# Side-chain changes in a minibinder against a YdhG-like protein

A tryptophan in a loop is the most distinctive residue of the site examined here, on a YdhG-like domain-containing protein from Alphaproteobacteria. Its large aromatic ring lies among charged side chains, most of them basic. The binder is a helical miniprotein of 64 residues. All structures and binding outcomes described here are computed predictions, and none has been measured experimentally.

Target sequence: MKTANLQIPAPGGDVGKVFATYPAPARKLLLAIRGMLYETADSLPEAGRITETLKWGEPAYLTSAPKSGTTIRLAWSPKRPDSAGIFVNCQTTLLDEWRTLYGETLDLVGNRELRLPLGAPLPADPIRHCLAMALTYHQRKPAQ

Starting binder sequence: NVDQKVVERIRESVREKVKGYKGEEALLMLRDEMDRLEAKYGPKYADALEATFEEFKKEIEAQQ

Computed backbone of the complex, before any changes:
């Protein structure tokens, strides 16, 4: 699979403003995850096109044509300054699925968060796989 | 215009959802409930939902 020439749009408008409020280490990490998200969606024929928006004040990524996955949010909070997070809806089975595969590798919190330490290299392949699972969630679970 | 009885139901649903949670966990429960309510009531209530989100976020953060 070749994604070397994929052009990822810069975060526009209000989404870009929210990223700009994050401390530089968190912003850089979350923008790298954002890049992985677009690359992963591009690599999967069944994944829909990414729509970037805000949901409840946080950068959010939806799929369309088709609506293949669940919403992914990327966020940092001053309550946990040394980490950032990938969030999914707590009503999905994703955290349980991720925990089965990567519970010994990834920091998987509750039913909604993959937590990312800001000061350490991240295992890129497990994260890309988790993103793929989220981006194709409704393909694996028929519309409910 | 929006039905004010629905707006009050939205507020009560959020209040009940976040009840018993504190700090960051309450904020996570708040965002989950906002997603559910947005799906349930649709774009007609988007302004009311955003106002409700900001109100409860401020209340939760003030308890810190």
């Amino acid at each position: 699979m070749k994604t070397a020439n994929l052009q990822i749009p810069a975060p526009g408008g209000d989404v870009g403003k929210v990223f700009a409020t994050y401390p530089a280490p968190a912003r850089k990490l979350l923008l790298a995850i954002r890049g992985m998200l677009y690359e992963t969606a591009d690599s999967l024929p069944e994944a829909g096109r990414i729509t970037e928006t805000l949901k409840w004040g946080e950068p959010a990524y939806l799929t369309s044509a088709p609506k293949s996955g669940t919403t992914i949010r990327l966020a940092w909070s001053p309550k946990r300054p040394d980490s950032a997070g990938i969030f999914v809806n707590c009503q999905t089975t994703l955290l349980d699925e991720w925990r089965t595969l990567y519970g010994e590798t990834l920091d998987l919190v509750g039913n909604r968060e993959l937590r990312l330490p800001l000061g350490a290299p991240l295992p890129a392949d497990p994260i890309r796989h988790c993103l793929a699972m989220a981006l194709t969630y409704h393909q694996r679970k028929p519309a409910q | 215009n929006v039905d004010q009885k629905v707006v009050e139901r939205i507020r009560e649903s959020v209040r009940e959802k976040v009840k018993g949670y504190k700090g960051e966990e309450a904020l996570l429960m708040l965002r989950d409930e906002m997603d559910r309510l947005e799906a349930k009531y649709g774009p007609k209530y988007a302004d009311a939902l955003e106002a409700t989100f900001e109100e409860f976020k401020k209340e939760i953060e003030a308890q810190q």

In the starting model, target W56 is surrounded by R31, M34, D35 and E38 from the binder's second helix and by L49 and F53 from its third. Salt bridges join binder E24, R31, D32, D35 and E38 to target R80, E58, R112, R73 and K55, respectively. Every mutation is in the binder. Each variant is built on and compared with the baseline, the best design up to that point, which is initially the starting sequence.

## 1. E50I

E50I leaves predicted affinity about the same and is not carried forward. The glutamate, on helix 3, only grazes target W56, as does the isoleucine, while binder L28 loses its contact with target R112. The added hydrophobic surface apparently sits too far from the ring to be useful.

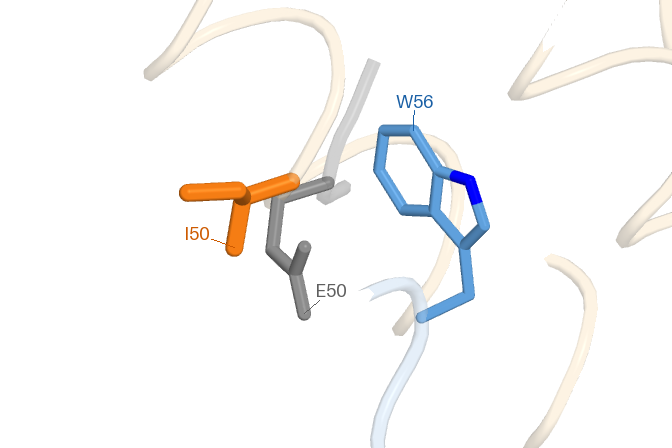
E50I beside target W56, with the old side chain in gray, the new one in orange and the target in blue. Dashes in these pictures mark polar contacts in a single prediction; the description keeps to bonds found in a majority of the models.

## 2. E24D

With E24D, the calculation shows no clear preference, and the baseline stands. The shorter acid on helix 2 keeps the salt bridge to target R80, although its packing shifts from R80 to target K79. Retaining the charge pair may explain why either length serves.

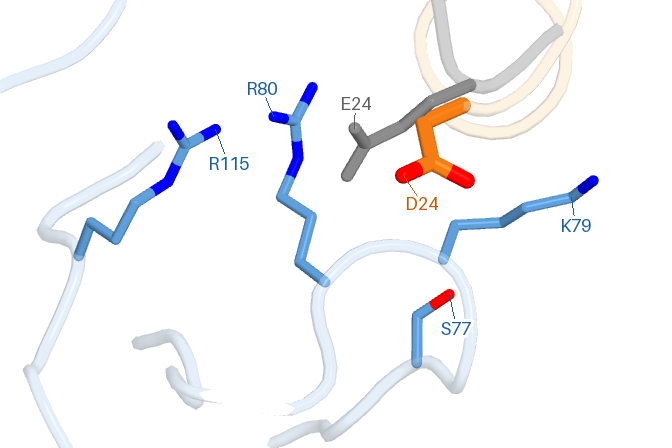
E24D with target S77, K79, R80 and R115.

## 3. M34I

M34I is expected to hurt binding severely and is discarded. Methionine reaches from helix 2 to lie against target W56, whereas the variant cannot be placed reliably on the target. Isoleucine is also hydrophobic, so shape is the likelier cause: it branches at the beta carbon, next to the backbone, and lacks methionine's reach and flexibility.

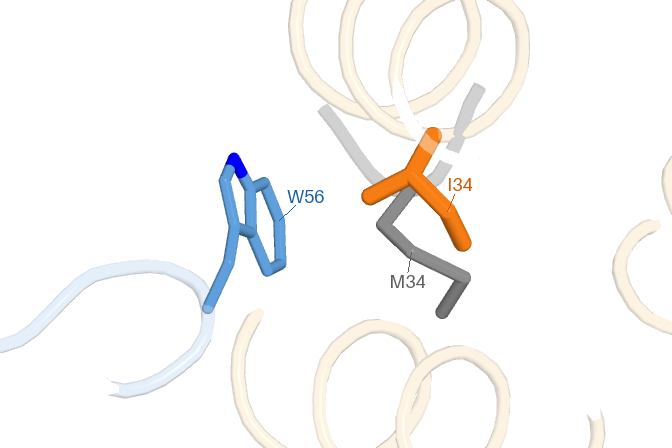
M34I next to target W56.

## 4. E38V

Predicted affinity falls sharply with E38V, so the baseline keeps its glutamate. That helix 2 residue forms a salt bridge with target K55 and rests against target W56. The variant's binding geometry is uncertain, but valine cannot pair with a lysine and is less suited to a helix, and either could contribute.

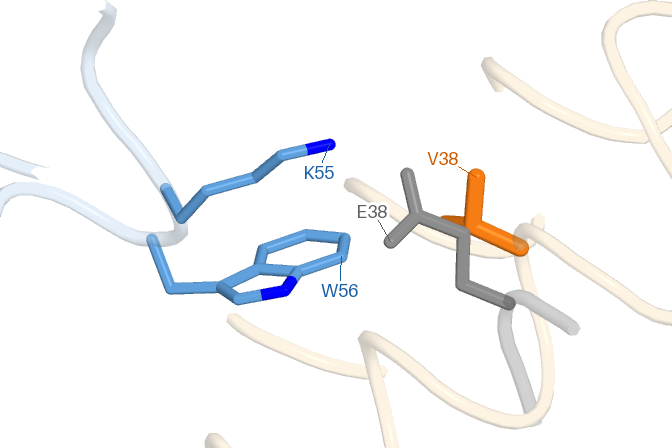
E38V with target K55 and W56.

## 5. M34Q

M34Q is strongly disfavored by the calculation and is dropped. No dependable model of the complex shows what replaces the methionine's contact with target W56. Glutamine has a similar length but ends in a polar amide, which suggests that reach alone is insufficient and that the ring needs a nonpolar partner here.

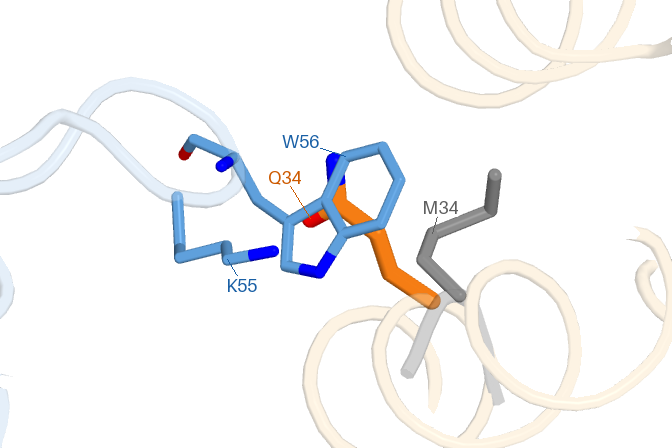
M34Q superimposed on the earlier design's pose, with target K55 and W56.

## 6. L49F

L49F is expected neither to help nor to hurt, and leucine stays. Both side chains lean on target W56 from helix 3. The position seems to have room for a larger hydrophobic group, but the aromatic ring finds no new partner.

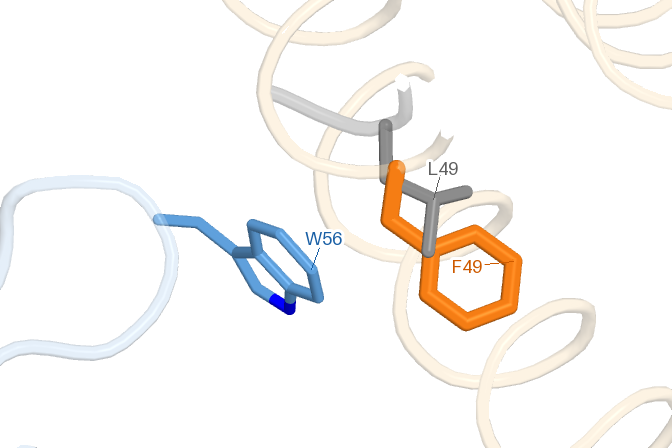
L49F alongside target W56.

## 7. E38V/F53W

The double mutation E38V/F53W lowers predicted affinity and is not adopted. It removes the acid that pairs with target K55 and enlarges a helix 3 aromatic residue that contacts target W56, leaving no trustworthy pose. The loss is smaller than with E38V alone, so tryptophan may compensate in part, but no contacts are available to explain how.

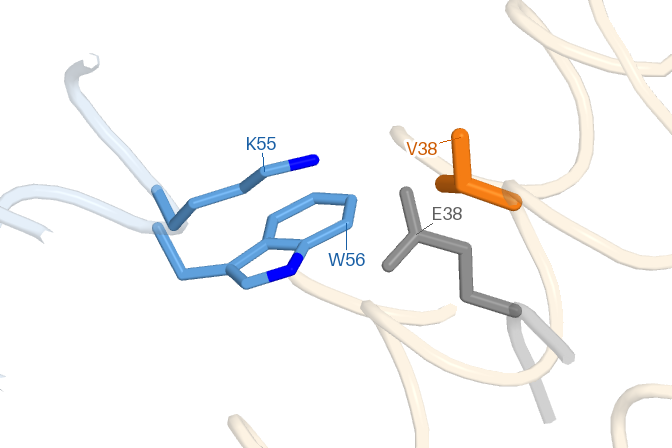
The E38V mutation of this pair, with target K55 and W56.

## 8. D32R/F53L

D32R/F53L causes a large fall in predicted affinity, and neither mutation is kept. In the baseline, D32 on helix 2 touches target C90 and pairs with target R112, while binder F53 lies against W56. Arginine could repel R112, and leucine offers the tryptophan less surface. With the variant's placement unresolved and neither mutation tested alone, the blame cannot be divided.

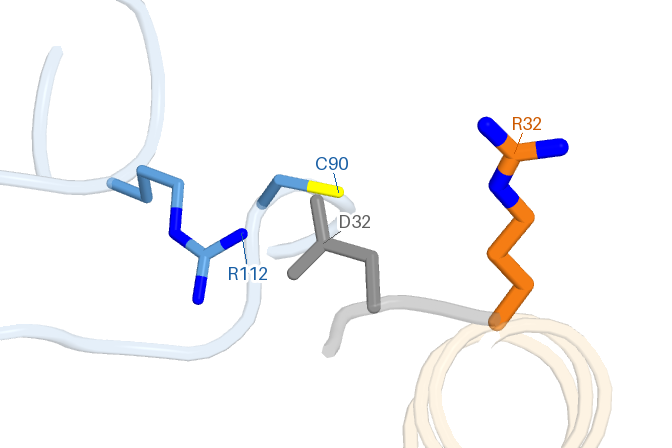
The D32R mutation of this pair, with target C90 and R112.

## 9. R31W

R31W is disfavored by the calculation and is set aside. The helix 2 arginine lies along target W56, donates a hydrogen bond to its backbone and forms a salt bridge with target E58. The variant has no reliable pose. Tryptophan lacks the charge, and its bulky, rigid ring may fit poorly beside the loop.

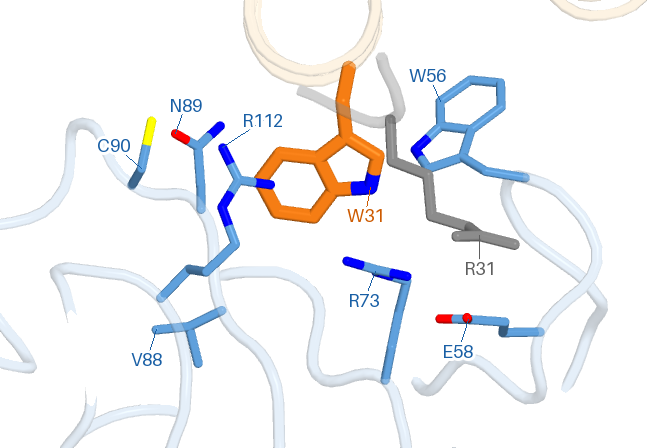
R31W among target W56, E58, R73, R112 and neighboring residues.

## 10. M29W/M34R

Together, M29W/M34R are expected to hurt binding, leaving the baseline unchanged. M29 on helix 2 makes only glancing contact with target R112, whereas M34 sits against target W56. The new contacts cannot be assigned with confidence. A charge at position 34 plausibly suits the ring poorly, in line with M34Q, but the effect of M29W is not separated.

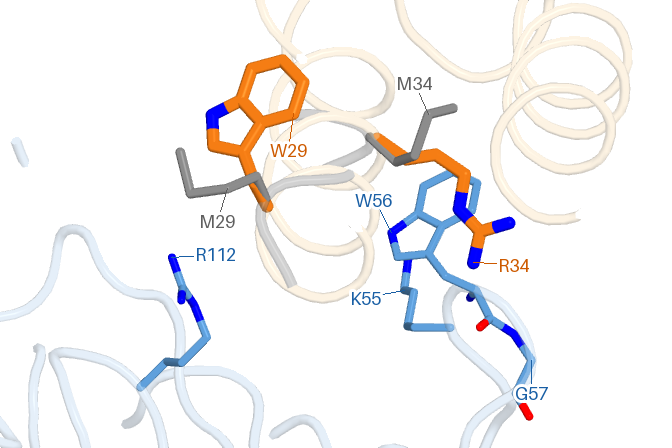
M29W/M34R overlaid on the earlier design's pose, with target K55, W56, G57 and R112.

## 11. D32W

Predicted affinity holds roughly steady with D32W, which is not retained. Tryptophan lies against target R112, giving up the aspartate's salt bridge and its contact with target C90. Binder D35 picks up a salt bridge to R112 and binder E24 meets target P78, while binder L28 and L49 lose contact with R112 and W56, respectively. These gains and losses may cancel.

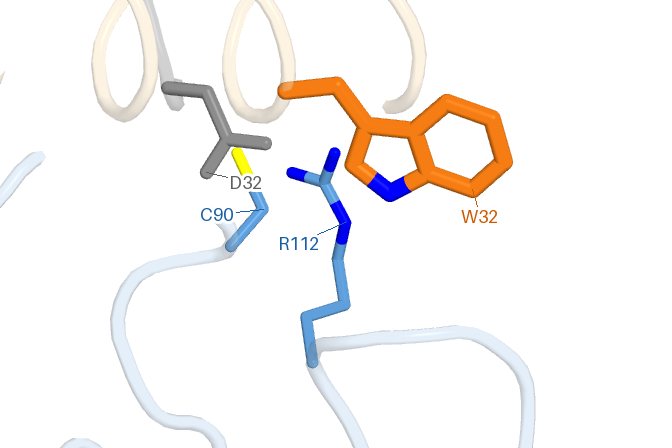
D32W with target C90 and R112.

## 12. R31H

R31H is essentially neutral in the calculation, and arginine remains. Histidine still touches target W56 but loses the backbone hydrogen bond and the salt bridge to target E58. Binder D35 also loses its bridge to target R73. Binder E50, however, gains a hydrogen bond to the W56 backbone, which, along with histidine's smaller size, may explain why it fares better than tryptophan.

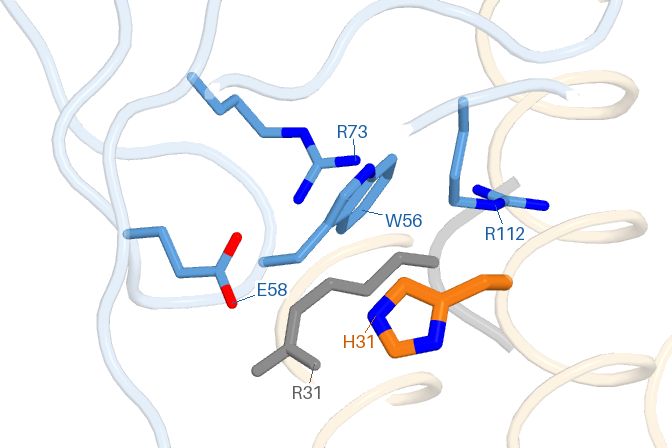
R31H with target W56, E58, R73 and R112.

## 13. E38D

Predicted affinity rises with E38D, and this variant becomes the baseline. Aspartate preserves the salt bridge to target K55 and the contact with target W56, and it now also nestles against the lysine. The shorter side chain may allow a closer fit with less flexibility to lose on binding. Set beside E38V, the result suggests that shortening helps provided the charge is kept.

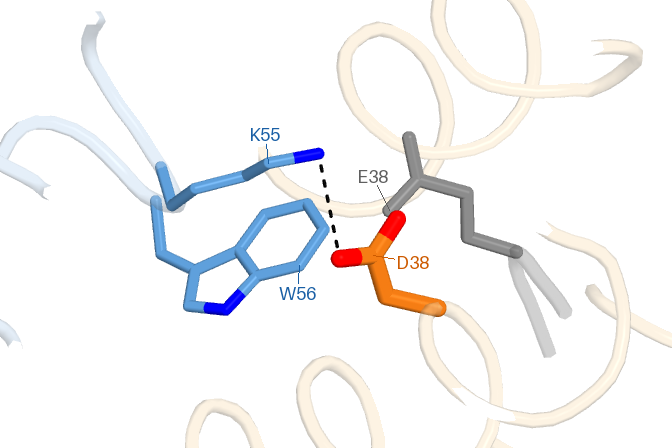
E38D beside target K55 and W56.

## 14. A39E

A39E is strongly favored by the calculation and joins E38D in the baseline. The alanine on helix 2 scarcely reaches target N89. Glutamate extends far enough to form a salt bridge with K67, in a target loop, and a hydrogen bond with H138, in a target helix. The gain probably comes from engaging a polar patch that a methyl group cannot use.

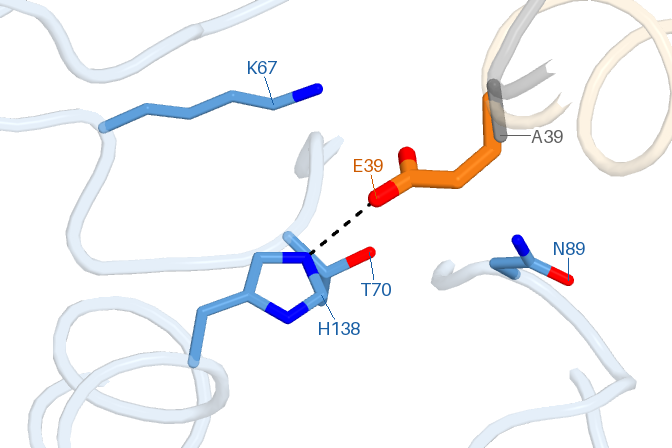
A39E with target K67, T70, N89 and H138.

## 15. E50I

On the E38D/A39E baseline, E50I is expected to hurt binding and is rejected. Here the glutamate lies against target W56, whereas isoleucine only brushes it, and binder D35 loses contact with target N89. The same mutation is neutral in variant 1, probably because E50 has little contact to lose in that background.

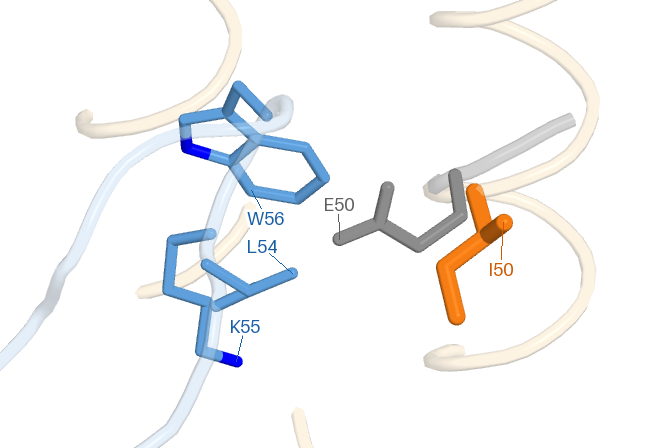
E50I with target L54, K55 and W56.

## 16. D32Q

D32Q lowers predicted affinity steeply, so aspartate is retained. Glutamine maintains the packing against target C90 and R112 but cannot form the salt bridge. Elsewhere, binder E39 gains a hydrogen bond to target T70, and binder D35 parts from target N89. The lost charge pair is the likely cause: unlike in D32W, tested on an earlier baseline, D35 does not take over the bridge to R112.

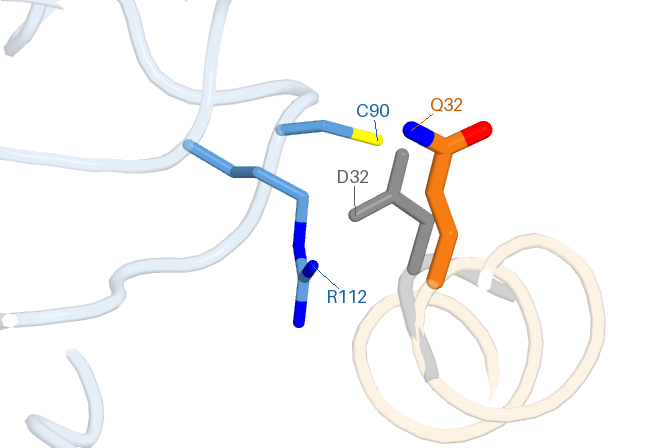
D32Q next to target C90 and R112.

## 17. R31E

The calculation heavily disfavors R31E, and the baseline is unchanged. Glutamate forms salt bridges with target R73 and R112, replacing an arginine that lies close to the like-charged R73. However, it gives up the packing and backbone hydrogen bond at target W56 and brings a negative charge near target E58. Since histidine is tolerated without that hydrogen bond, the lost packing and new repulsion seem the likelier causes.

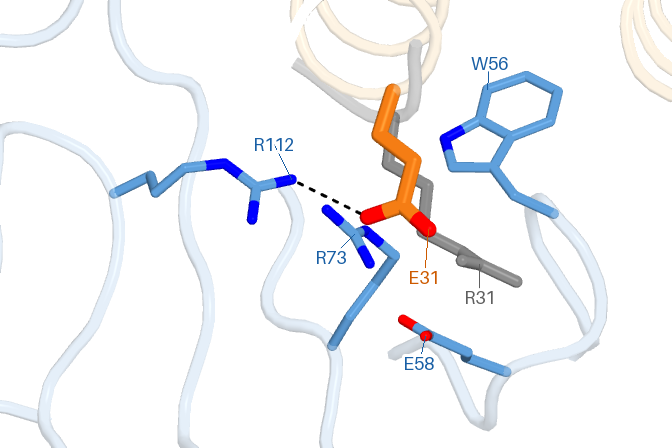
R31E among target W56, E58, R73 and R112.

## 18. M34L/R36Y

M34L/R36Y is expected to help binding, and both helix 2 mutations enter the baseline. Leucine takes over methionine's contact with target W56, and tyrosine replaces arginine against target Q91. Binder E39 gains hydrogen bonds to target T70 and N89, while binder D35 loses its N89 contact. Leucine is nonpolar and has no beta branch, which may distinguish it from the other replacements at position 34, but neither mutation can be credited alone.

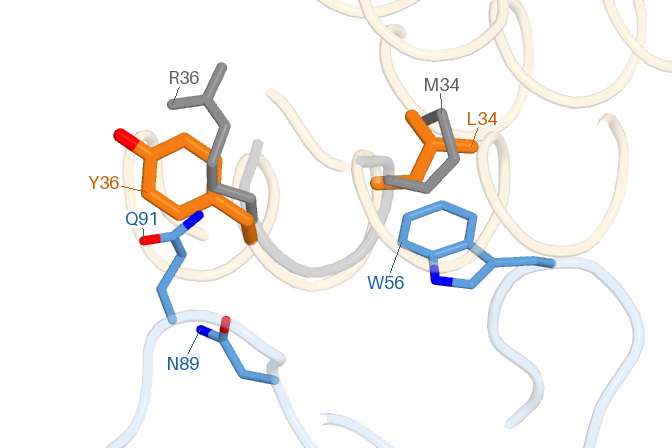
M34L/R36Y with target W56, N89 and Q91.

## The resulting design

The best design overall is M34L/R36Y/E38D/A39E. Its predicted affinity is far higher than that of the starting binder, and its interface is modelled with confidence.

Final binder sequence: NVDQKVVERIRESVREKVKGYKGEEALLMLRDELDYLDEKYGPKYADALEATFEEFKKEIEAQQ

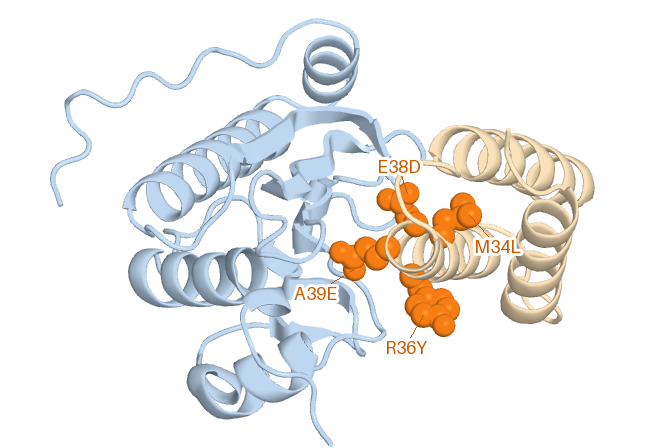
The whole final complex, with the target in pale blue, the binder in pale orange and the M34L/R36Y/E38D/A39E side chains as orange spheres.

## What the target wants from a binder

The predictions favor a binder that encloses target W56, with helix 2 supplying most of the interface and L49, E50 and F53 supporting it from helix 3. Binder position 34 suits a nonpolar side chain without a beta branch, either methionine or, alongside Y36, leucine. Position 31 suits arginine, which contacts the ring, the loop backbone and target E58, although histidine is tolerated in the starting design. Binder D35 hydrogen-bonds to W56 and pairs with target R73, but no variant tests it.

Around the tryptophan, the calculation favors acids facing the target's basic and polar residues: aspartate at binder position 32 for R112, aspartate at 38 for K55, and glutamate at 39. That glutamate brings the largest predicted gain, although its modelled target partners shift from K67 and H138 to T70 and N89 in the final design. Binder positions 24 and 49 accept conservative changes without benefit.

The predictions argue against isoleucine or polar residues at binder position 34, valine at 38, glutamate or tryptophan at 31, and isoleucine at 50 once E50 rests against the target tryptophan. They also disfavor leaving target R112 without an acidic partner. New salt bridges appear to help when they add to the packing around W56, and not when they come at its expense.